# Tuning a nanobody against the cellulose biosynthesis protein BcsS

Target, BcsS from Nitrobacteraceae: MQAKAADWYTGASEPKPSKDWIVAVDSSATATSTGAEFASVTGTVALDQSLNVSGTRLRIETLAGTYKYDSSTTGERIRGDQAGVAVLGGYQWIAPRSALSVYGGVDVRDWRFSGSEVGGPSAGVRQGLKTAVEYYASPSDRLMLFAYGSYSTIYNAYYGRVKLGLAALGPVYVGPELAALGDDFYRQWRIGGHVTGLQLGGLQFGVSAGYQIDKSGSGGAYGSLDIRAAY

Starting nanobody: EVQLVESGGGLVQTGGSLRLSCTASGSISYFFAMGWYRQVPGTQYELVAGIRSGGSTNYEDSVKGRFTISRDNAKNTLYLQMNSLKPEDTGMYYCAGVRFYIFPTSWGQGTQVTVSS

Predicted complex (target, then binder):
Amino acid sequence: MQAKAADWYTGASEPKPSKDWIVAVDSSATATSTGAEFASVTGTVALDQSLNVSGTRLRIETLAGTYKYDSSTTGERIRGDQAGVAVLGGYQWIAPRSALSVYGGVDVRDWRFSGSEVGGPSAGVRQGLKTAVEYYASPSDRLMLFAYGSYSTIYNAYYGRVKLGLAALGPVYVGPELAALGDDFYRQWRIGGHVTGLQLGGLQFGVSAGYQIDKSGSGGAYGSLDIRAAY
Amino acid sequence: EVQLVESGGGLVQTGGSLRLSCTASGSISYFFAMGWYRQVPGTQYELVAGIRSGGSTNYEDSVKGRFTISRDNAKNTLYLQMNSLKPEDTGMYYCAGVRFYIFPTSWGQGTQVTVSS
């Protein structure tokens, strides 16, 4: 007796690798009314098969960002700028309604500061290790869950984001999102809403907006744009 | 929730043709990608043919030139025209839609295709 479709939906077997799906590119940009801005572009390549089956992955993450904070020692308002690249290897487990990935590798960042910061990072390039976990799930036809977290040894930098979505308004998911990011010098938290799954020309778009607060207690609006392409 | 229902399977002789249909309970423009998968018992699923929201298509090598995927947005129906059928095309054929990330989020119950000598 051949297993019915519902049985294999529960993860009884993996699909055969697709011949097409080798690369995914994810871009994200966030701006805040308090002057913090962040952008990233991430490429993910299937190394041993394709993206639609479990396997090893190579991930290249690039990022750039700016934030402001008050020095704890001088009281001076400091603008911190960073740009970086990470080269990560990892493994992605693909199940019928979920995908979990774990990554690790080398992180390289270039830091600049607008003023003198006692006890802060010096300007220049630093190297470290980065780990990341990424989770996608659609537990039912109407629900989506996205979670991402990363940690870098460079100034203990971290980033986390969680989206929960309910299918509504046609082809999209809407729901809440939370995010947190920081390092030894800066912290930011976000709470907001998102619309995910907008489609145009073969690309998937997401937008988010809400309220954020940073290390100084300053709060304001934020907005984000996310774009995904897969080949 | 969008439900997918396949039809058009059956028994056919080698060299024959079948047209599979997959009717959705809602708009098929709802999906980022749709496709036909098949499974022979004891084997992995394989993507036979896919179509993306932008219209581009892809085919498994063994079916290129013989199978054609198409869709009719007005009827909310996905089709697979299967020509020059071979015994190795025998299997359970499933319609699937991808709404989130890269994995199918909606699946039909399947329709059997059997190709005899």
């Amino acid at each position: 007796m051949q297993a019915k479709a519902a049985d294999w939906y529960t993860g009884a077997s993996e699909p055969k690798p697709s011949k097409d799906w080798i690369v995914a590119v994810d871009s994200s940009a966030t701006a805040t009314s308090t002057g913090a801005e962040f952008a990233s572009v991430t490429g993910t390549v299937a190394l041993d098969q394709s993206l639609n089956v479990s396997g090893t992955r190579l991930r290249i993450e690039t990022l750039a960002g700016t934030y402001k904070y008050d020095s704890s020692t001088t009281g001076e308002r400091i603008r911190g700028d960073q740009a970086g690249v990470a080269v990560l290897g990892g493994y992605q487990w693909i199940a019928p309604r979920s995908a979990l990935s774990v990554y690790g590798g080398v992180d390289v960042r270039d830091w600049r500061f607008s003023g003198s910061e006692v006890g802060g990072p010096s300007a220049g390039v630093r190297q470290g290790l980065k780990t990341a976990v990424e989770y996608y799930a659609s537990p039912s036809d109407r629900l989506m869950l996205f979670a991402y977290g990363s940690y870098s040894t460079i100034y203990n930098a971290y980033y986390g984001r969680v989206k929960l979505g309910l299918a509504a308004l046609g082809p999209v998911y809407v729901g809440p999102e939370l995010a947190a990011l920081g390092d030894d010098f800066y912290r930011q938290w976000r709470i907001g809403g998102h619309v995910t799954g907008l489609q145009l020309g073969g690309l998937q778009f997401g937008v988010s907006a809400g309220y954020q607060i940073d290390k100084s207690g300053s709060g304001g609006a934020y907005g984000s744009l996310d774009i995904r392409a897969a080949y | 929730e969008v439900q997918l229902v396949e039809s058009g399977g059956g028994l056919v002789q080698t060299g024959g043709s079948l047209r599979l249909s997959c009717t959705a309970s809602g708009s098929i423009s709802y999906f980022f990608a749709m496709g036909w998968y098949r499974q022979v018992p004891g084997t992995q699923y394989e993507l036979v043919a896919g179509i993306r929201s932008g219209g581009s298509t892809n085919y498994e090598d063994s079916v290129k030139g013989r199978f054609t995927i198409s869709r009719d947005n007005a009827k909310n129906t996905l089709y697979l025209q299967m020509n020059s059928l071979k015994p190795e095309d025998t299997g359970m054929y499933y319609c699937a839609g991808v709404r989130f990330y890269i994995f199918p989020t909606s699946w039909g119950q399947g329709t059997q295709v059997t190709v005899s000598s």

The site spans strands and loops of the target. At the start, the binder's CDR3 lies against target Tyr136, Met144, Tyr173 and Arg228, while its CDR1 meets target Gly170, Pro171, Gln199 and Gly202. Numbering is sequential along each chain and follows no antibody scheme.

All structures and binding changes here are computed predictions, not measurements. Each design is built on the current lead, the best sequence so far.

## Design 1

Q: How would mutating tyrosine 59 to leucine and isoleucine 102 to leucine change the interaction with the target?

A: It is predicted to strengthen greatly, and both mutations are kept. In CDR3, Ile102 touches only target Leu51, whereas Leu102 also reaches Trp21, Arg228 and Ala230. Leucine branches farther from the backbone, which may suit this patch. Position 59, in CDR2, makes no stable contact either way. The binder also shifts, and its Glu1 gains a salt bridge to target Arg142. Neither mutation can be credited alone.

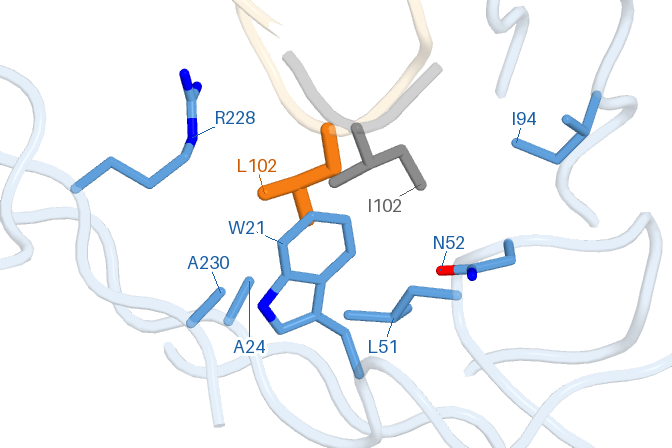
Isoleucine 102 to leucine, with the old side chain gray, the new one orange, and target residues including Trp21, Leu51 and Arg228 blue. Throughout, dashed lines are the polar contacts of just the one model drawn; the text counts only contacts that most of the models share.

## Design 2

Q: Is phenylalanine 32 to leucine positive, negative or null for affinity?

A: Strongly negative, by prediction, so Phe32 stays. This CDR1 ring rests against target Trp21, Gln199, Gly202, Leu203, Gln204 and Ala230. Leucine adds a backbone hydrogen bond to Gln199 but loses Gly202, Leu203 and Ala230. The smaller side chain probably cannot cover so broad a surface.

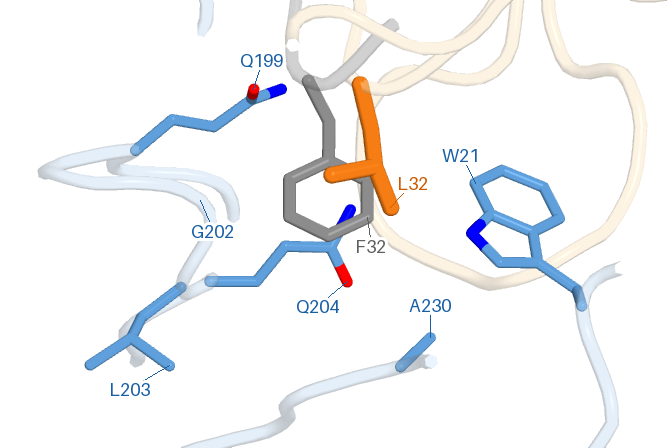
Phenylalanine 32 to leucine, beside target Trp21, Gln199 and Gln204.

## Design 3

Q: Do arginine 99 to aspartate and threonine 105 to valine give stronger binding than the current lead?

A: No, predicted binding weakens sharply, and both are dropped. In the current lead's CDR3, Arg99 hydrogen-bonds to the backbone of target Gly170, while Thr105 touches target Ser138 and makes a backbone hydrogen bond to Arg97. The variant cannot be placed reliably, so its contacts are unknown. Aspartate is short and cannot replace arginine as a hydrogen-bond donor, though valine may contribute to the loss too.

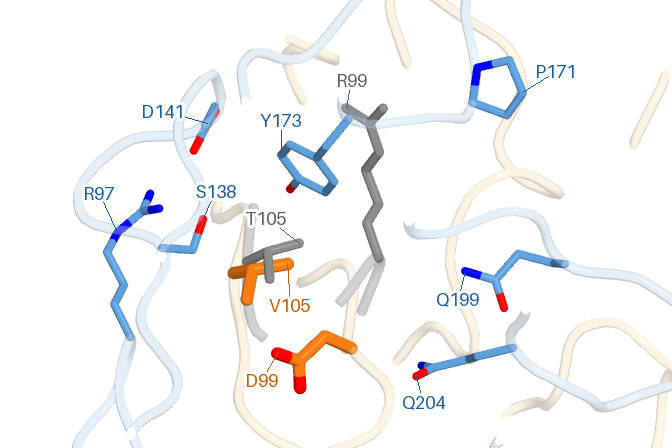
Arginine 99 to aspartate and threonine 105 to valine, overlaid on the current lead's pose near target Arg97, Ser138 and Pro171.

## Design 4

Q: Is tyrosine 30 to arginine, together with phenylalanine 100 to tyrosine, harmful or helpful?

A: Very harmful, the prediction suggests, and neither is kept. Binder Tyr30 lies against target Gly170 and Pro171, which arginine only grazes. Binder Phe100 sits among target Tyr136, Met144, Leu145, Tyr173 and Thr196; tyrosine loses Leu145 and Tyr173, and the binder moves. Poorer packing at either position could be responsible.

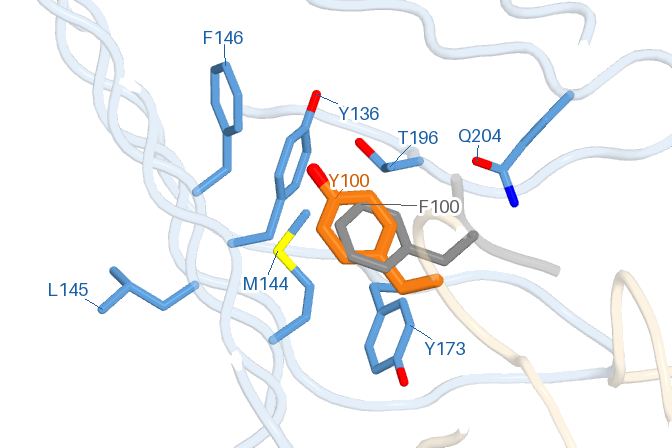
Phenylalanine 100 to tyrosine, among target Tyr136, Met144, Leu145 and Tyr173.

## Design 5

Q: What impact do phenylalanine 100 to leucine and tyrosine 101 to aspartate have on binding strength?

A: Computed binding strength falls steeply, so the current lead stands. Binder Tyr101 contacts target Ala99, Tyr136 and Arg228, hydrogen-bonds to Gln92, and makes a backbone hydrogen bond to Gln204. No trustworthy arrangement emerges for the variant. Removing two adjacent rings plausibly strips CDR3 of much of its packing surface.

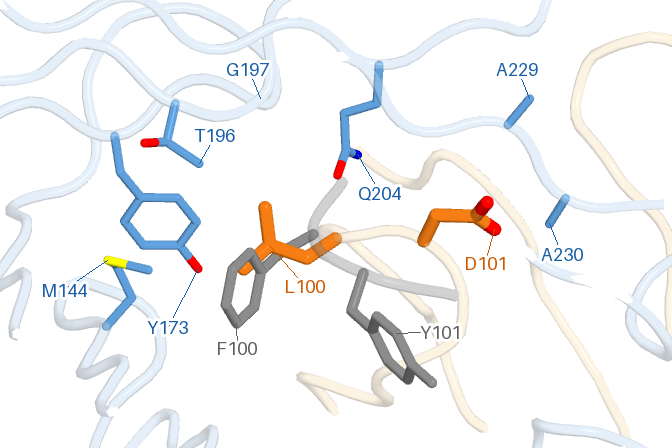
Phenylalanine 100 to leucine and tyrosine 101 to aspartate, near target Met144, Tyr173 and Gln204.

## Design 6

Q: What effect do serine 56 to alanine and phenylalanine 103 to methionine have on affinity?

A: Predicted affinity increases, and both join the current lead. In CDR3, Met103 keeps the ring's contacts with target Arg97, Ser98, Tyr136 and Ala137 but gives up Ala99 and Ser138. Position 56, in CDR2, has no lasting contact before or after. Binder Tyr30 and Phe32 gain backbone hydrogen bonds to target Gln199, and binder Trp107 bonds to the backbone of target Pro96. Flexible methionine may let the loops settle, although its effect cannot be separated from alanine's.

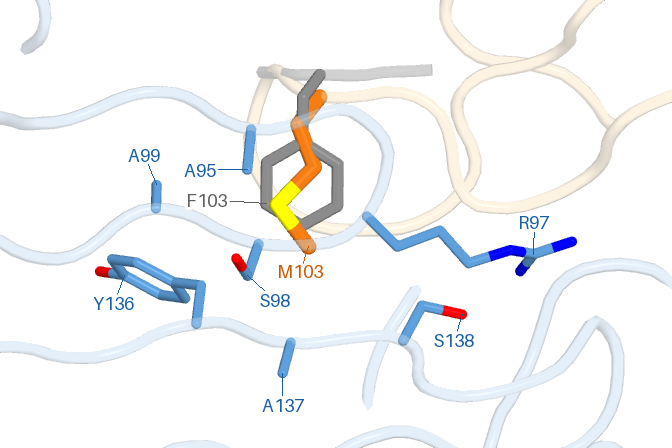
Phenylalanine 103 to methionine, beside target Arg97, Ser98, Tyr136 and Ala137.

## Design 7

Q: How would tyrosine 101 to alanine and proline 104 to glutamate change the interaction?

A: They are expected to weaken it greatly, and both are discarded. Alanine lacks the ring that meets target Tyr136 and Arg228, and has no hydroxyl to offer Gln92. Binder Pro104 only brushes target Pro96 and Arg97, but its rigidity may shape CDR3. Without a dependable structure for the variant, both explanations remain inferences.

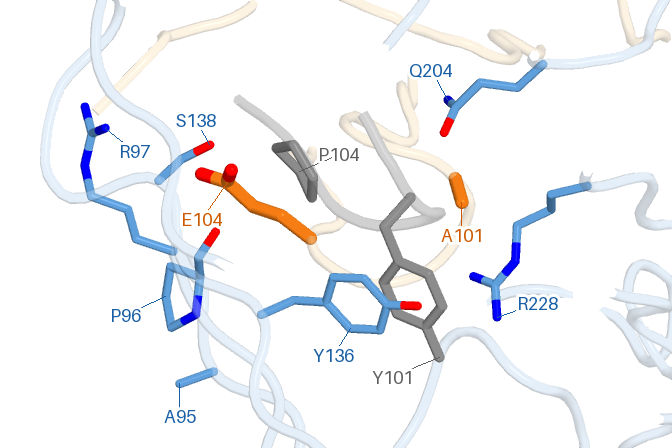
Tyrosine 101 to alanine and proline 104 to glutamate, near target Pro96, Arg97, Tyr136 and Arg228.

## Design 8

Q: Does phenylalanine 100 to methionine rate as positive, negative or null for affinity?

A: It is computed to be strongly negative, so Phe100 remains. In the current lead, the ring nestles against target Tyr136, Met144, Tyr173 and Thr196, while the variant has no convincing placement. Since methionine is also hydrophobic, this single mutation suggests that the patch needs a flat, rigid ring.

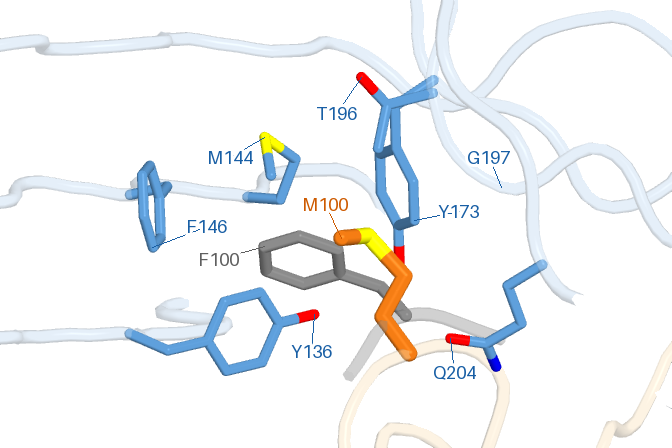
Phenylalanine 100 to methionine, among target Tyr136, Met144, Tyr173 and Thr196.

## Design 9

Q: Does phenylalanine 100 to tyrosine, on its own, give stronger binding than the current lead?

A: No, modelled binding is much weaker, and the mutation is dropped. Tyrosine touches the same target residues: Tyr136, Met144, Tyr173 and Thr196. Binder Glu1 loses its salt bridge to target Arg142, but the contacts hardly explain so large a drop. Burying a polar hydroxyl in a largely nonpolar patch may be the cost.

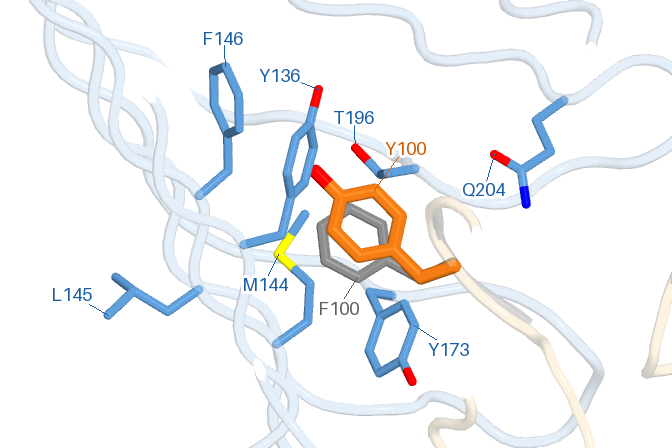
Phenylalanine 100 to tyrosine, beside target Tyr136, Met144, Phe146 and Tyr173.

## Design 10

Q: Is phenylalanine 32 to tyrosine, combined with asparagine 58 to phenylalanine, harmful or helpful?

A: Harmful, according to the prediction, so neither is adopted. Binder Tyr32 hydrogen-bonds to the backbone of target Gly202 and Ala230, but no longer packs against Trp21, Gln199 or Leu203. In CDR2, Asn58 skims target Ser18, Lys19 and Asp20, whereas Phe58 leans on Asp20 and Ser50. The binder shifts, and the new contacts may not repay the lost packing.

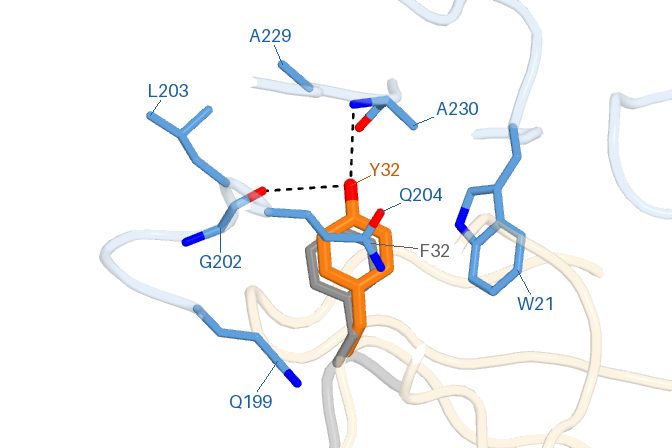
Phenylalanine 32 to tyrosine, near target Trp21, Gly202, Leu203 and Ala230.

## Design 11

Q: What is the impact of phenylalanine 100 to serine and tyrosine 101 to tryptophan on binding strength?

A: Predicted binding strength drops heavily, leaving the current lead unchanged. The variant's position on the target is too uncertain to assign contacts. Small, polar serine probably leaves target Met144 and Tyr173 uncovered, while tryptophan is bulkier than tyrosine and may not reproduce its hydrogen bond to target Gln92.

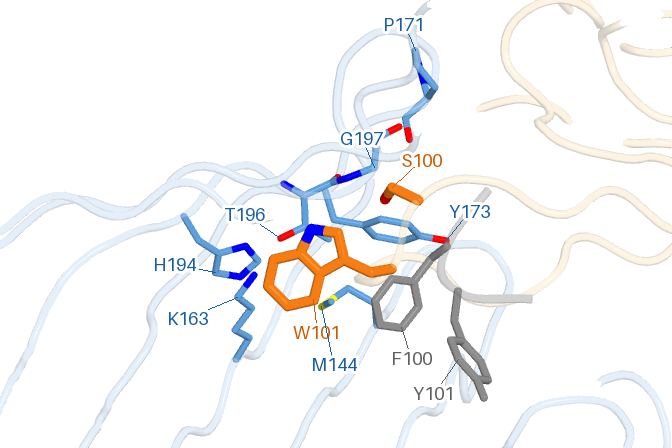
Phenylalanine 100 to serine and tyrosine 101 to tryptophan, overlaid on the current lead's pose near target Met144, Tyr173 and Thr196.

## Design 12

Q: How do asparagine 58 to isoleucine and tyrosine 101 to leucine affect affinity?

A: Modelled affinity decreases markedly, and both are set aside. No reliable complex emerges. Binder Asn58 has little contact to lose, so suspicion falls on Leu101, which offers neither a ring for target Tyr136 and Arg228 nor a hydroxyl for Gln92. A cost from isoleucine cannot be excluded.

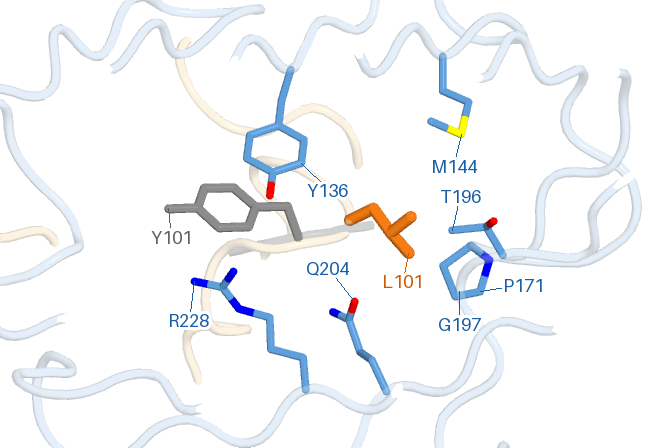
Tyrosine 101 to leucine, beside target Tyr136, Gln204 and Arg228.

## Design 13

Q: How would asparagine 58 to proline change the interaction with the target?

A: It is predicted to strengthen it, and this design becomes the current lead. Where asparagine only skims the target loop from Ser18 to Asp20, proline rests against Asp20. Its compact ring also restricts the backbone, which may steady CDR2 in a suitable shape.

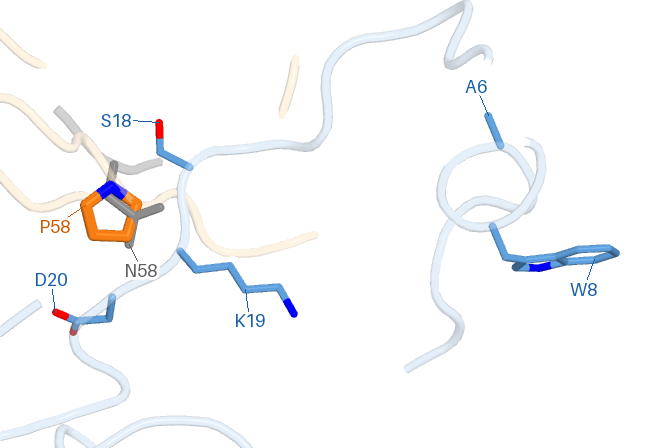
Asparagine 58 to proline, near target Ser18, Lys19 and Asp20.

## Design 14

Q: Are tyrosine 30 to histidine and phenylalanine 32 to tyrosine together positive, negative or null for affinity?

A: Negative, as computed, so neither is kept. Binder His30 preserves tyrosine's contacts with target Gly170, Pro171 and Gln199. Binder Tyr32 retains its packing partners but trades a backbone hydrogen bond with target Gln199 for a bond to the backbone of Gly202. These small differences do not clearly explain the loss.

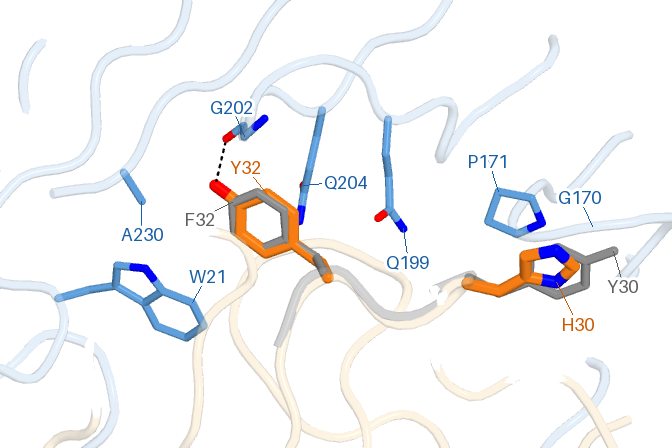
Tyrosine 30 to histidine and phenylalanine 32 to tyrosine, near target Trp21, Pro171, Gln199 and Gly202.

## What the target wants from a binder

Design 13 is the best overall and is predicted to bind far better than the starting nanobody. It carries Ala56, Pro58, Leu59, Leu102 and Met103.

Final sequence: EVQLVESGGGLVQTGGSLRLSCTASGSISYFFAMGWYRQVPGTQYELVAGIRSGGATPLEDSVKGRFTISRDNAKNTLYLQMNSLKPEDTGMYYCAGVRFYLMPTSWGQGTQVTVSS

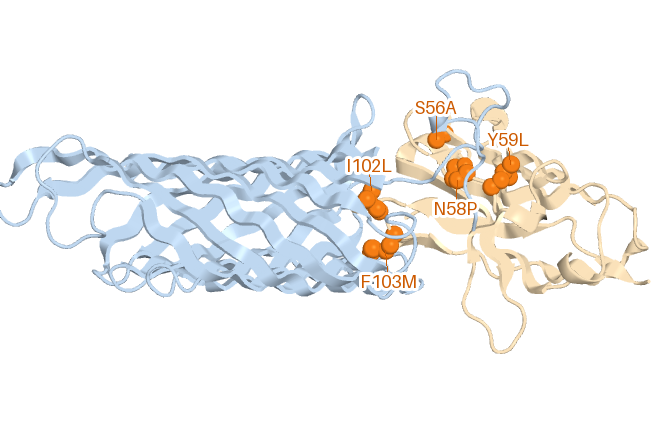
The whole final complex, with the target pale blue, the binder pale orange and the side chains that differ from the start as orange spheres.

The predictions favor an aromatic core. The clearest preferences are binder Phe100, against target Tyr136, Met144 and Tyr173, and binder Phe32, against target Trp21, Gln199 and Gly202 to Gln204. Binder Tyr101, Arg99 and Tyr30 also appear worth keeping for their packing and hydrogen bonds, although each is changed only alongside another mutation.

Around that core, the predictions favor nonaromatic, nonpolar side chains: proline at 58 beside target Asp20, leucine at 102 beside target Trp21 and Leu51, and methionine at 103 beside target Arg97 and Tyr136. Only proline's benefit is shown in isolation.

They disfavor methionine or tyrosine at binder position 100 and leucine at 32. On the weaker evidence of paired mutations, they also disfavor tyrosine at 32, aspartate at 99 and every replacement tried at 101.